# Changing a nanobody against a Sphingomonas nucleotidyltransferase substrate binding protein

The target is a Sphingomonas nucleotidyltransferase substrate binding protein (TIGR01987 family): MPHSDDLATPRWRQRLDEYARALVLLRCTDAIRRARPLTEAEEAGLIQFFNLTAELGWKTMALRLRSDGIDVPAAPLPAIRGAMRAGLIEDGDRWAAAIERRNRMAHVYDPAAFAALAVDIPGRFLSLFDALPGRMM

The starting nanobody, numbered sequentially along its chain: QVQLVESGGGLVQAGGSLRLSCAASGFTVEDYDMAWYRQAPGKEREWVAAIYSGNGATKYADSVKGRFTISRDNAKNTVYLQMNSLKPEDTAVYYCYVGIDGPYWGQGTQVTVSA

Predicted complex (target, then binder):
């Protein structure tokens, strides 16, 4: 069932709404991390919300480019490069870094990798993720 | 402009201790998560320890837990790595790190632990 009264809402806008919800969850979990030690379940949640936000980000870029008639392969790096060329994002290197981190976390639980990612979330990745909605509109 | 300058490396015998310093400028160390990494020749740079903004909670790689301590002195805008009970496998260049938009690394300080 649609969650919106506007069934003509573009697909990229629907994906951006999912992105925004994932980003809220990531930000909230990171705020908890800075206030107290996380449980193991919360650590897993932090990583999952990071991975989801990164994934929804490049998918939003790809759909946004398609809505402008620009065809890119359905893959993270081509979508990011296309978004850069179209002027939709300004920091493709940080987006590529976010995808690389997602890829490292997707298949193997590694406490050192989690700790390294957590250090980068508030300073490197949250500001990157915050910028996307304004650029897509 | 963000700058990180490491110091305190050197040659030490196994079982010895060193304290590394990371003097930061262009930002306040209390406001950001900061980390130490190390890189041995021919290996990938690996995370060693982190200290979090706010409450100052710390985390350590399993290989150094119980031997290394990360700390900070907010008045000096400096982060430290106290390394005790050093082993030859701790031999590496040690880098201080902060993520502010992009990654910022110091130039590194060499630690060499002889048998």
């Amino acid at each position: 069932m649609p969650h919106s009264d506007d069934l003509a809402t573009p697909r990229w806008r629907q994906r951006l709404d999912e992105y925004a919800r994932a980003l809220v969850l990531l930000r909230c979990t990171d705020a908890i991390r800075r206030a107290r030690p996380l449980t193991e379940a919360e650590e897993a949640g932090l990583i999952q919300f990071f991975n989801l936000t990164a994934e929804l980000g490049w998918k939003t870029m790809a759909l946004r480019l398609r809505s402008d008639g620009i065809d890119v392969p359905a893959a993270p790096l081509p979508a990011i490069r296309g978004a850069m060329r179209a002027g939709l994002i300004e920091d493709g290197d940080r987006w590529a870094a976010a995808i690389e981190r997602r890829n490292r976390m997707a298949h193997v639980y590694d406490p050192a990798a989690f700790a390294a990612l957590a250090v980068d979330i508030p300073g490197r990745f949250l500001s990157l993720f915050d910028a996307l909605p304004g650029r897509m509109m | 402009q963000v700058q990180l300058v490491e110091s305190g490396g050197g040659l030490v015998q196994a079982g010895g201790s060193l304290r590394l310093s990371c003097a930061a400028s262009g930002f306040t160390v209390e406001d950001y998560d900061m980390a130490w990494y190390r890189q041995a020749p021919g290996k990938e740079r690996e995370w060693v320890a982190a200290i979090y903004s706010g409450n100052g909670a710390t985390k350590y790689a399993d290989s150094v837990k119980g031997r290394f301590t990360i700390s900070r002195d907010n008045a000096k805008n400096t982060v430290y790595l106290q390394m005790n009970s050093l082993k030859p496998e701790d031999t590496a260049v040690y880098y201080c790190y902060v993520g502010i938009d992009g990654p910022y690394w110091g130039q590194g300080t060499q630690v060499t632990v002889s048998a």

Every structure and effect described here comes from a computed prediction of the interface, not from measurement.

## 1. Ser53→Arg and Tyr97→Asn

These nanobody changes are predicted to be strongly deleterious relative to the parent sequence, meaning the best design so far. In the parent, Ser53 in CDR2 only grazes target Arg34, while Tyr97 in CDR3 lies against target Val119 and Asp120 and hydrogen-bonds to the latter. The variant has no reliable pose. Losing the ring is a plausible cause, but neither change is isolated.

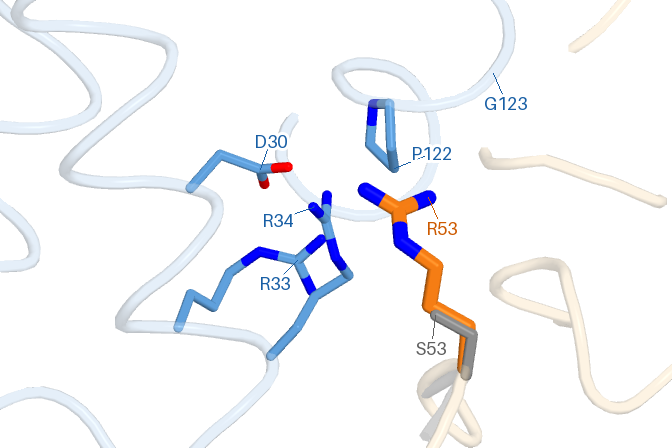
Ser53→Arg overlaid on the parent pose near target Asp30, Arg33 and Arg34, with the old side chain gray, the new one orange and target residues blue. These views use one predicted model apiece and draw its polar contacts as dashes; some don't hold up in repeat predictions, and the text doesn't count them.

## 2. Asn55→Asp and Pro103→Arg

The predicted effect is strongly negative. Asn55 in CDR2 skims target residues Arg33 to Arg36, and Pro103 in CDR3 rests against target Arg124. No dependable complex emerges. Replacing a rigid proline with a positive charge beside an arginine could be responsible, though Asp55 may contribute.

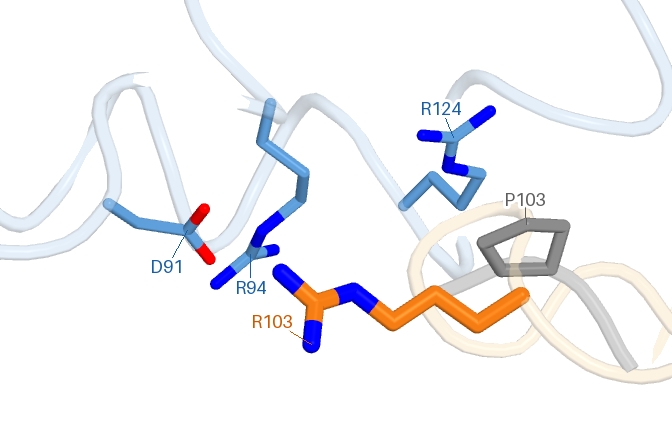
Pro103→Arg overlaid on the parent pose near target Asp91, Arg94 and Arg124.

## 3. Gly102→Leu

This single change is predicted to be highly deleterious. Gly102 in CDR3 makes only slight contact with target Arg124, yet leucine leaves the pose uncertain. A bulky hydrophobic side chain may fit this polar spot poorly.

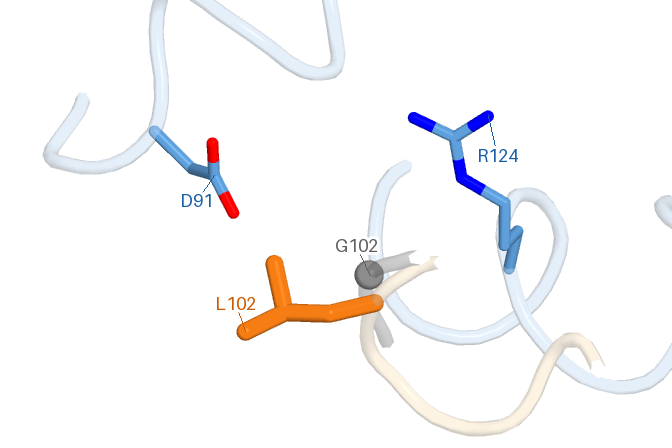
Gly102→Leu overlaid on the parent pose near target Asp91 and Arg124.

## 4. Asp33→Glu and Tyr52→Glu

Together these have a large negative predicted effect. The nanobody's Asp33, in CDR1, forms a salt bridge with the target's Arg33 and sits against its Val119. Tyr52 in CDR2 brushes target Arg33, Ala118 and Val119. The variant cannot be placed with confidence, so adding negative charge near an arginine is evidently not enough.

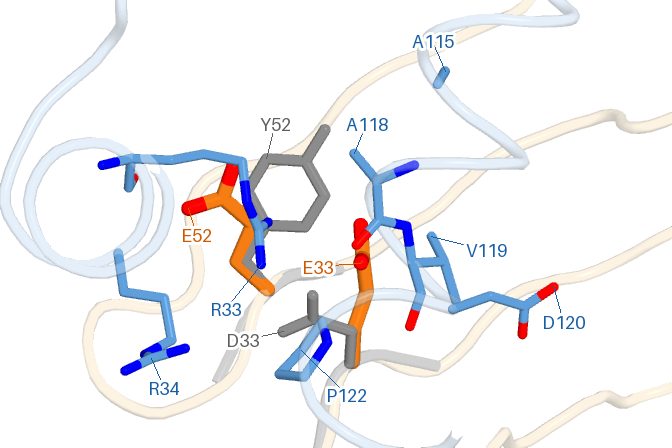
Asp33→Glu and Tyr52→Glu overlaid on the parent pose near target Arg33, Arg34 and Val119.

## 5. Ile100→Gln

Glutamine here is predicted to be strongly deleterious. Ile100 in CDR3 has only marginal contact with target Gly123 and Arg124, which does not explain why the variant lacks a credible pose.

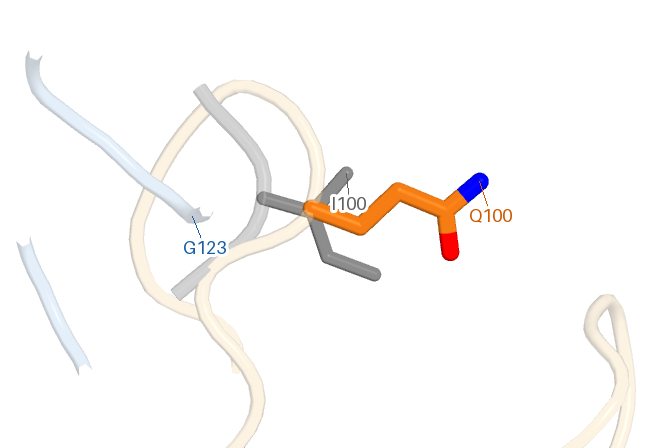
Ile100→Gln beside target Gly123.

## 6. Tyr97→Trp

The predicted effect is sharply negative, with no reliable pose. Tryptophan is still aromatic, but it is larger and lacks tyrosine's hydroxyl. The site formed by target Val119 and Asp120 probably needs both tyrosine's shape and its hydrogen bond.

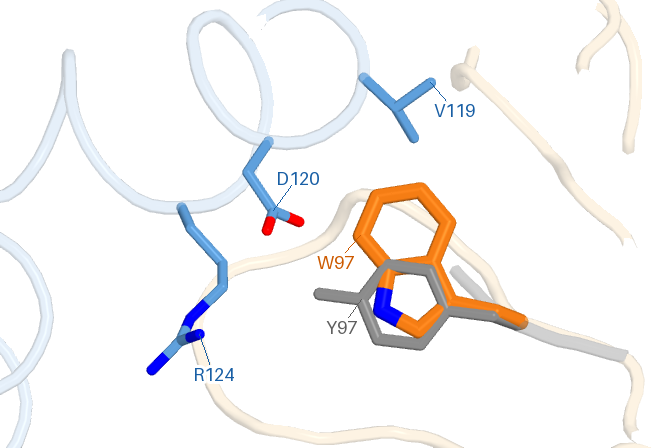
Tyr97→Trp overlaid on the parent pose near target Val119, Asp120 and Arg124.

## 7. Asn55→Ser and Tyr97→Asn

This pair is predicted to be very deleterious. It alters a light CDR2 contact and removes the ring from target Val119 and Asp120, leaving no trustworthy pose. Every variant that replaces Tyr97 fares badly, which points to that position without clearing Ser55.

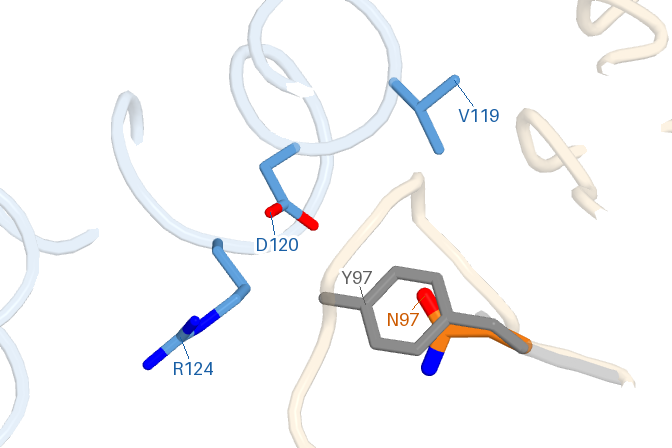
Tyr97→Asn overlaid on the parent pose near target Val119, Asp120 and Arg124.

## 8. Tyr52→Asn

This change is predicted to be beneficial, and the variant becomes the parent sequence. Where tyrosine only brushes the target, asparagine hydrogen-bonds to both the backbone and the side chain of target Arg33. Turning a loose contact into defined polar ones probably accounts for the gain.

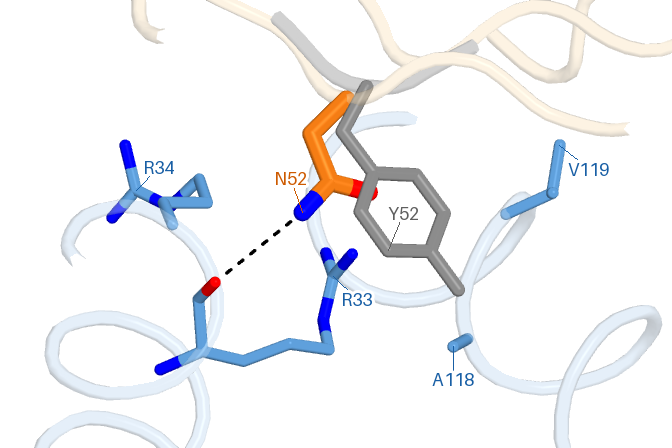
Tyr52→Asn near target Arg33, Arg34, Ala118 and Val119.

## 9. Ser53→Arg and Asp101→Lys

The predicted effect is positive, and both changes are carried forward. Arg53 replaces serine's glancing contact with a salt bridge to target Asp30 and lies along target Arg34, despite their like charges.

In CDR3, Asp101 forms a salt bridge with target Arg94 in the starting design, but in the current parent that link is a backbone hydrogen bond. Lys101 rests against Arg94, again near a like charge, and makes hydrogen bonds involving the backbone with target Gly123 and Arg124. Elsewhere, framework Trp47 regains contact with target Ala116, while Ile100 loses a backbone hydrogen bond to target Arg124.

The long side chains may offer enough contact to offset the repulsion, but neither can be credited alone. Arg53 being tolerated here adds to the suspicion against Asn97 in the first variant.

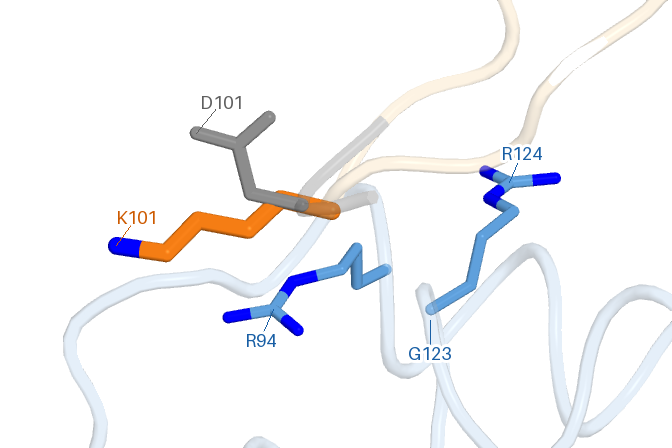
Asp101→Lys near target Arg94, Gly123 and Arg124.

## 10. Asn55→Leu and Gly99→Leu

These changes are predicted to be strongly deleterious. Asn55 now hydrogen-bonds to the backbone of target Arg34, which a leucine side chain cannot do. Gly99 in CDR3 lightly touches target Asp120, Gly123 and Arg124, where extra bulk may not fit. Either could explain the unresolved pose.

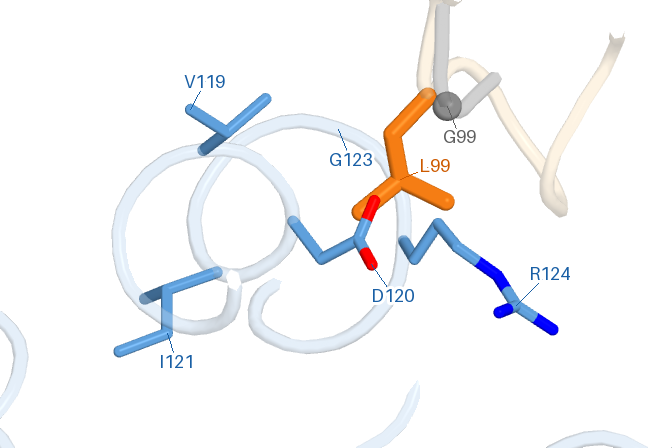
Gly99→Leu overlaid on the parent pose near target Asp120, Gly123 and Arg124.

## 11. Asn52→Asp

The predicted effect is large and negative. Asn52 hydrogen-bonds to target Arg33, and no convincing pose survives the swap. Aspartate has nearly the same shape, but it cannot donate a hydrogen bond and adds a charge near the nanobody's own Asp33. The charge may be the problem, consistent with the earlier Glu52 variant.

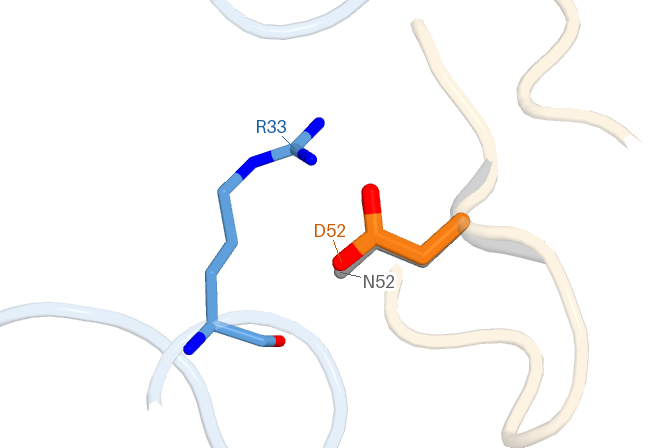
Asn52→Asp overlaid on the parent pose beside target Arg33.

## 12. Ile100→Ser

Serine is predicted to be highly deleterious, and the pose is again uncertain. Ile100 still only skims target Gly123 and Arg124. Since both polar replacements do badly, its hydrophobic side chain may support the shape of CDR3.

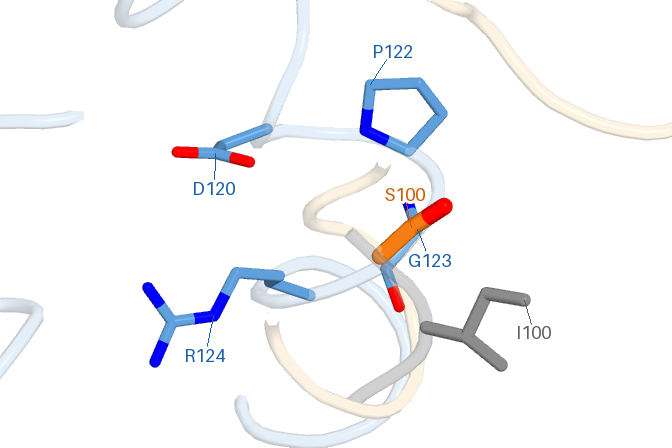
Ile100→Ser overlaid on the parent pose near target Asp120, Gly123 and Arg124.

## 13. Asn52→Tyr

This reversion is predicted to be beneficial and gives the new parent sequence. Asparagine's hydrogen bonds to target Arg33 are lost, but the ring now sits firmly against that arginine, which it only brushes in the starting design. Arg53 and Lys101 may have shifted the fit, so the preferred residue here seems to depend on the rest of the sequence.

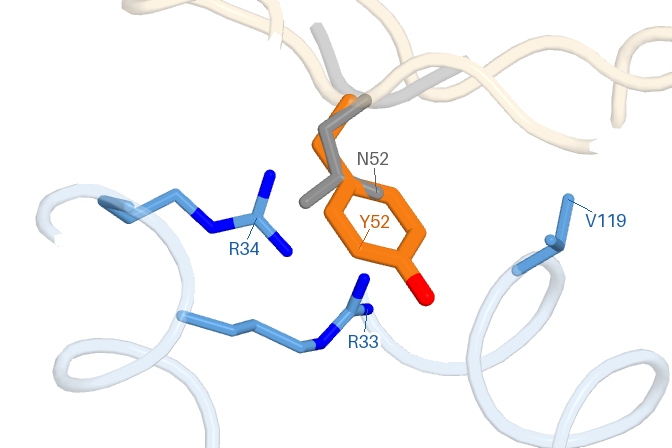
Asn52→Tyr near target Arg33, Arg34 and Val119.

## 14. Asp33→Asn

The predicted effect is strongly negative. The nanobody's Asp33 now forms salt bridges with target Arg33 and Arg34 while lying against target Val119. Asparagine keeps the size but removes the charge, and no reliable pose remains, suggesting that the charge anchors CDR1.

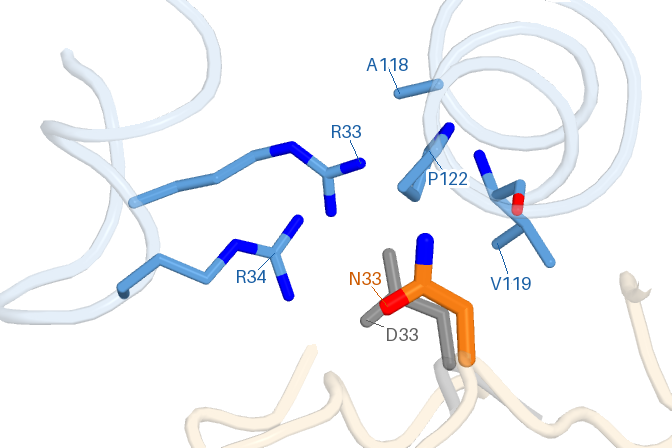
Asp33→Asn overlaid on the parent pose near target Arg33, Arg34 and Val119.

## 15. Gly102→Asn

This change is predicted to be neutral, so the parent keeps glycine. Both residues just graze target Arg124, and in the variant Lys101 sits closer to the like charge of target Arg94. Position 102 can therefore take a side chain, and asparagine's polarity may be what distinguishes it from leucine.

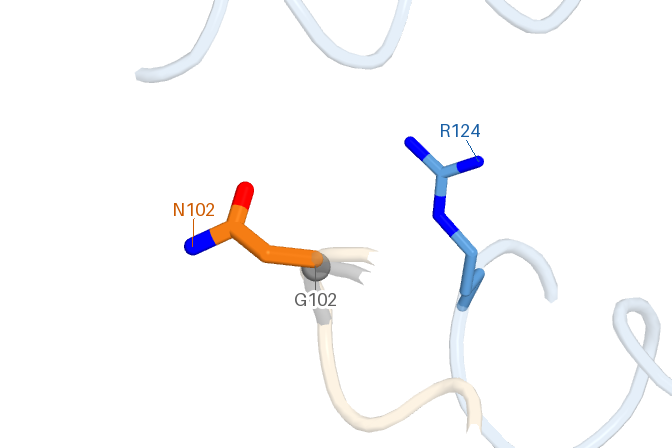
Gly102→Asn beside target Arg124.

## 16. Asp33→Asn and Gly102→Asp

The combination is predicted to be strongly deleterious and yields no dependable pose. It removes the charge that pairs with target Arg33 and Arg34 and adds one near target Arg124. Asn33 is already damaging alone, so this shows only that Asp102 does not rescue it.

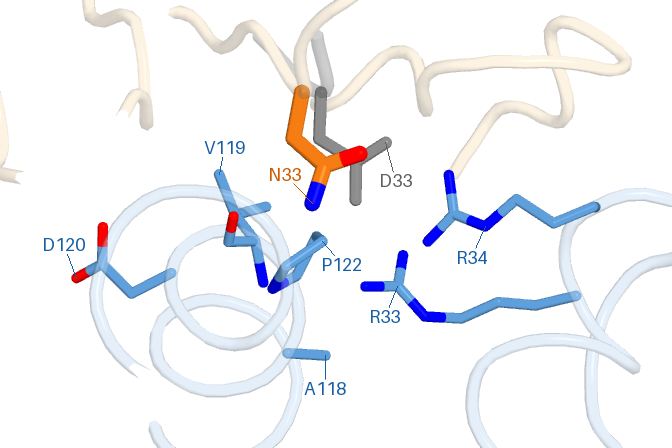
Asp33→Asn overlaid on the parent pose near target Arg33, Arg34 and Val119.

## 17. Asp33→Glu and Tyr52→Leu

The predicted effect is again strongly negative. Glutamate lengthens the side chain that bridges to target Arg33 and Arg34, while leucine removes the ring lying against Arg33. The complex cannot be placed reliably. Glu33 never appears without a change at position 52, so its own effect remains uncertain.

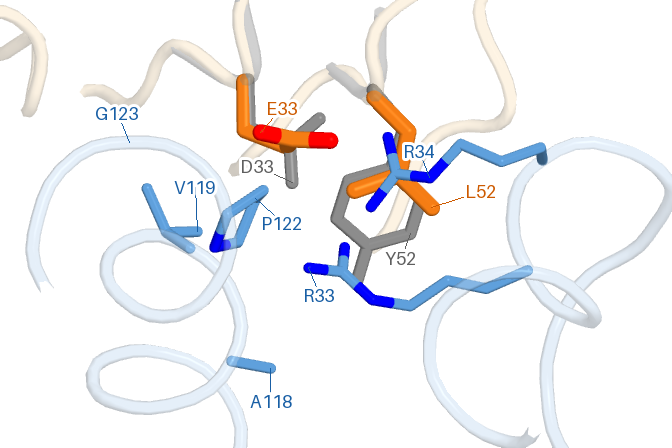
Asp33→Glu and Tyr52→Leu overlaid on the parent pose near target Arg33, Arg34 and Val119.

## The best design and what the predictions favor

The best design is variant 13: QVQLVESGGGLVQAGGSLRLSCAASGFTVEDYDMAWYRQAPGKEREWVAAIYRGNGATKYADSVKGRFTISRDNAKNTVYLQMNSLKPEDTAVYYCYVGIKGPYWGQGTQVTVSA

It differs from the start only by Ser53→Arg and Asp101→Lys, yet is predicted to be far better, with a confidently modelled interface.

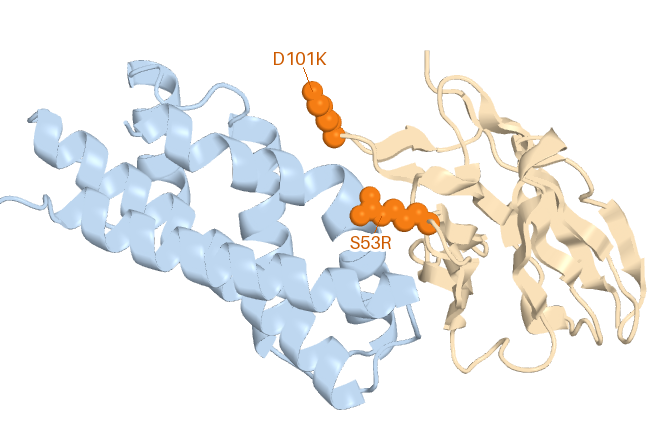
The final complex, with the target pale blue, the nanobody pale orange and the side chains that differ from the start as orange spheres.

At the target's Arg33 and Arg34, the predictions favor an acidic residue at nanobody position 33, with aspartate the only one supported. Position 52 should be uncharged and able to engage target Arg33, with tyrosine preferred once Arg53 and Lys101 are present. Those long basic residues are favored as a pair and lie against target Arg34 and Arg94, respectively. The salt bridge from Arg53 to target Asp30 is absent from the final model.

Along the target helix from Ala112 to Asp120, the predictions favor Tyr97, which covers Val119 and hydrogen-bonds to Asp120. The nanobody's Ala35, Tyr37 and Trp47 add nonpolar contact there, and its Lys59 forms a salt bridge with target Glu43, though none of these four is varied. In CDR3, the favored design keeps a hydrophobic Ile100, glycine or equally asparagine at 102, and Pro103 against target Arg124.

The predictions argue against neutralizing Asp33, replacing Tyr97, or placing an acid at 52, a polar residue at 100 or leucine at 102. Changes at 55, 99 and 103 appear only in deleterious pairs, so the case against them is weaker. Although the site is rich in arginine, no variant that adds an acidic residue is predicted to help.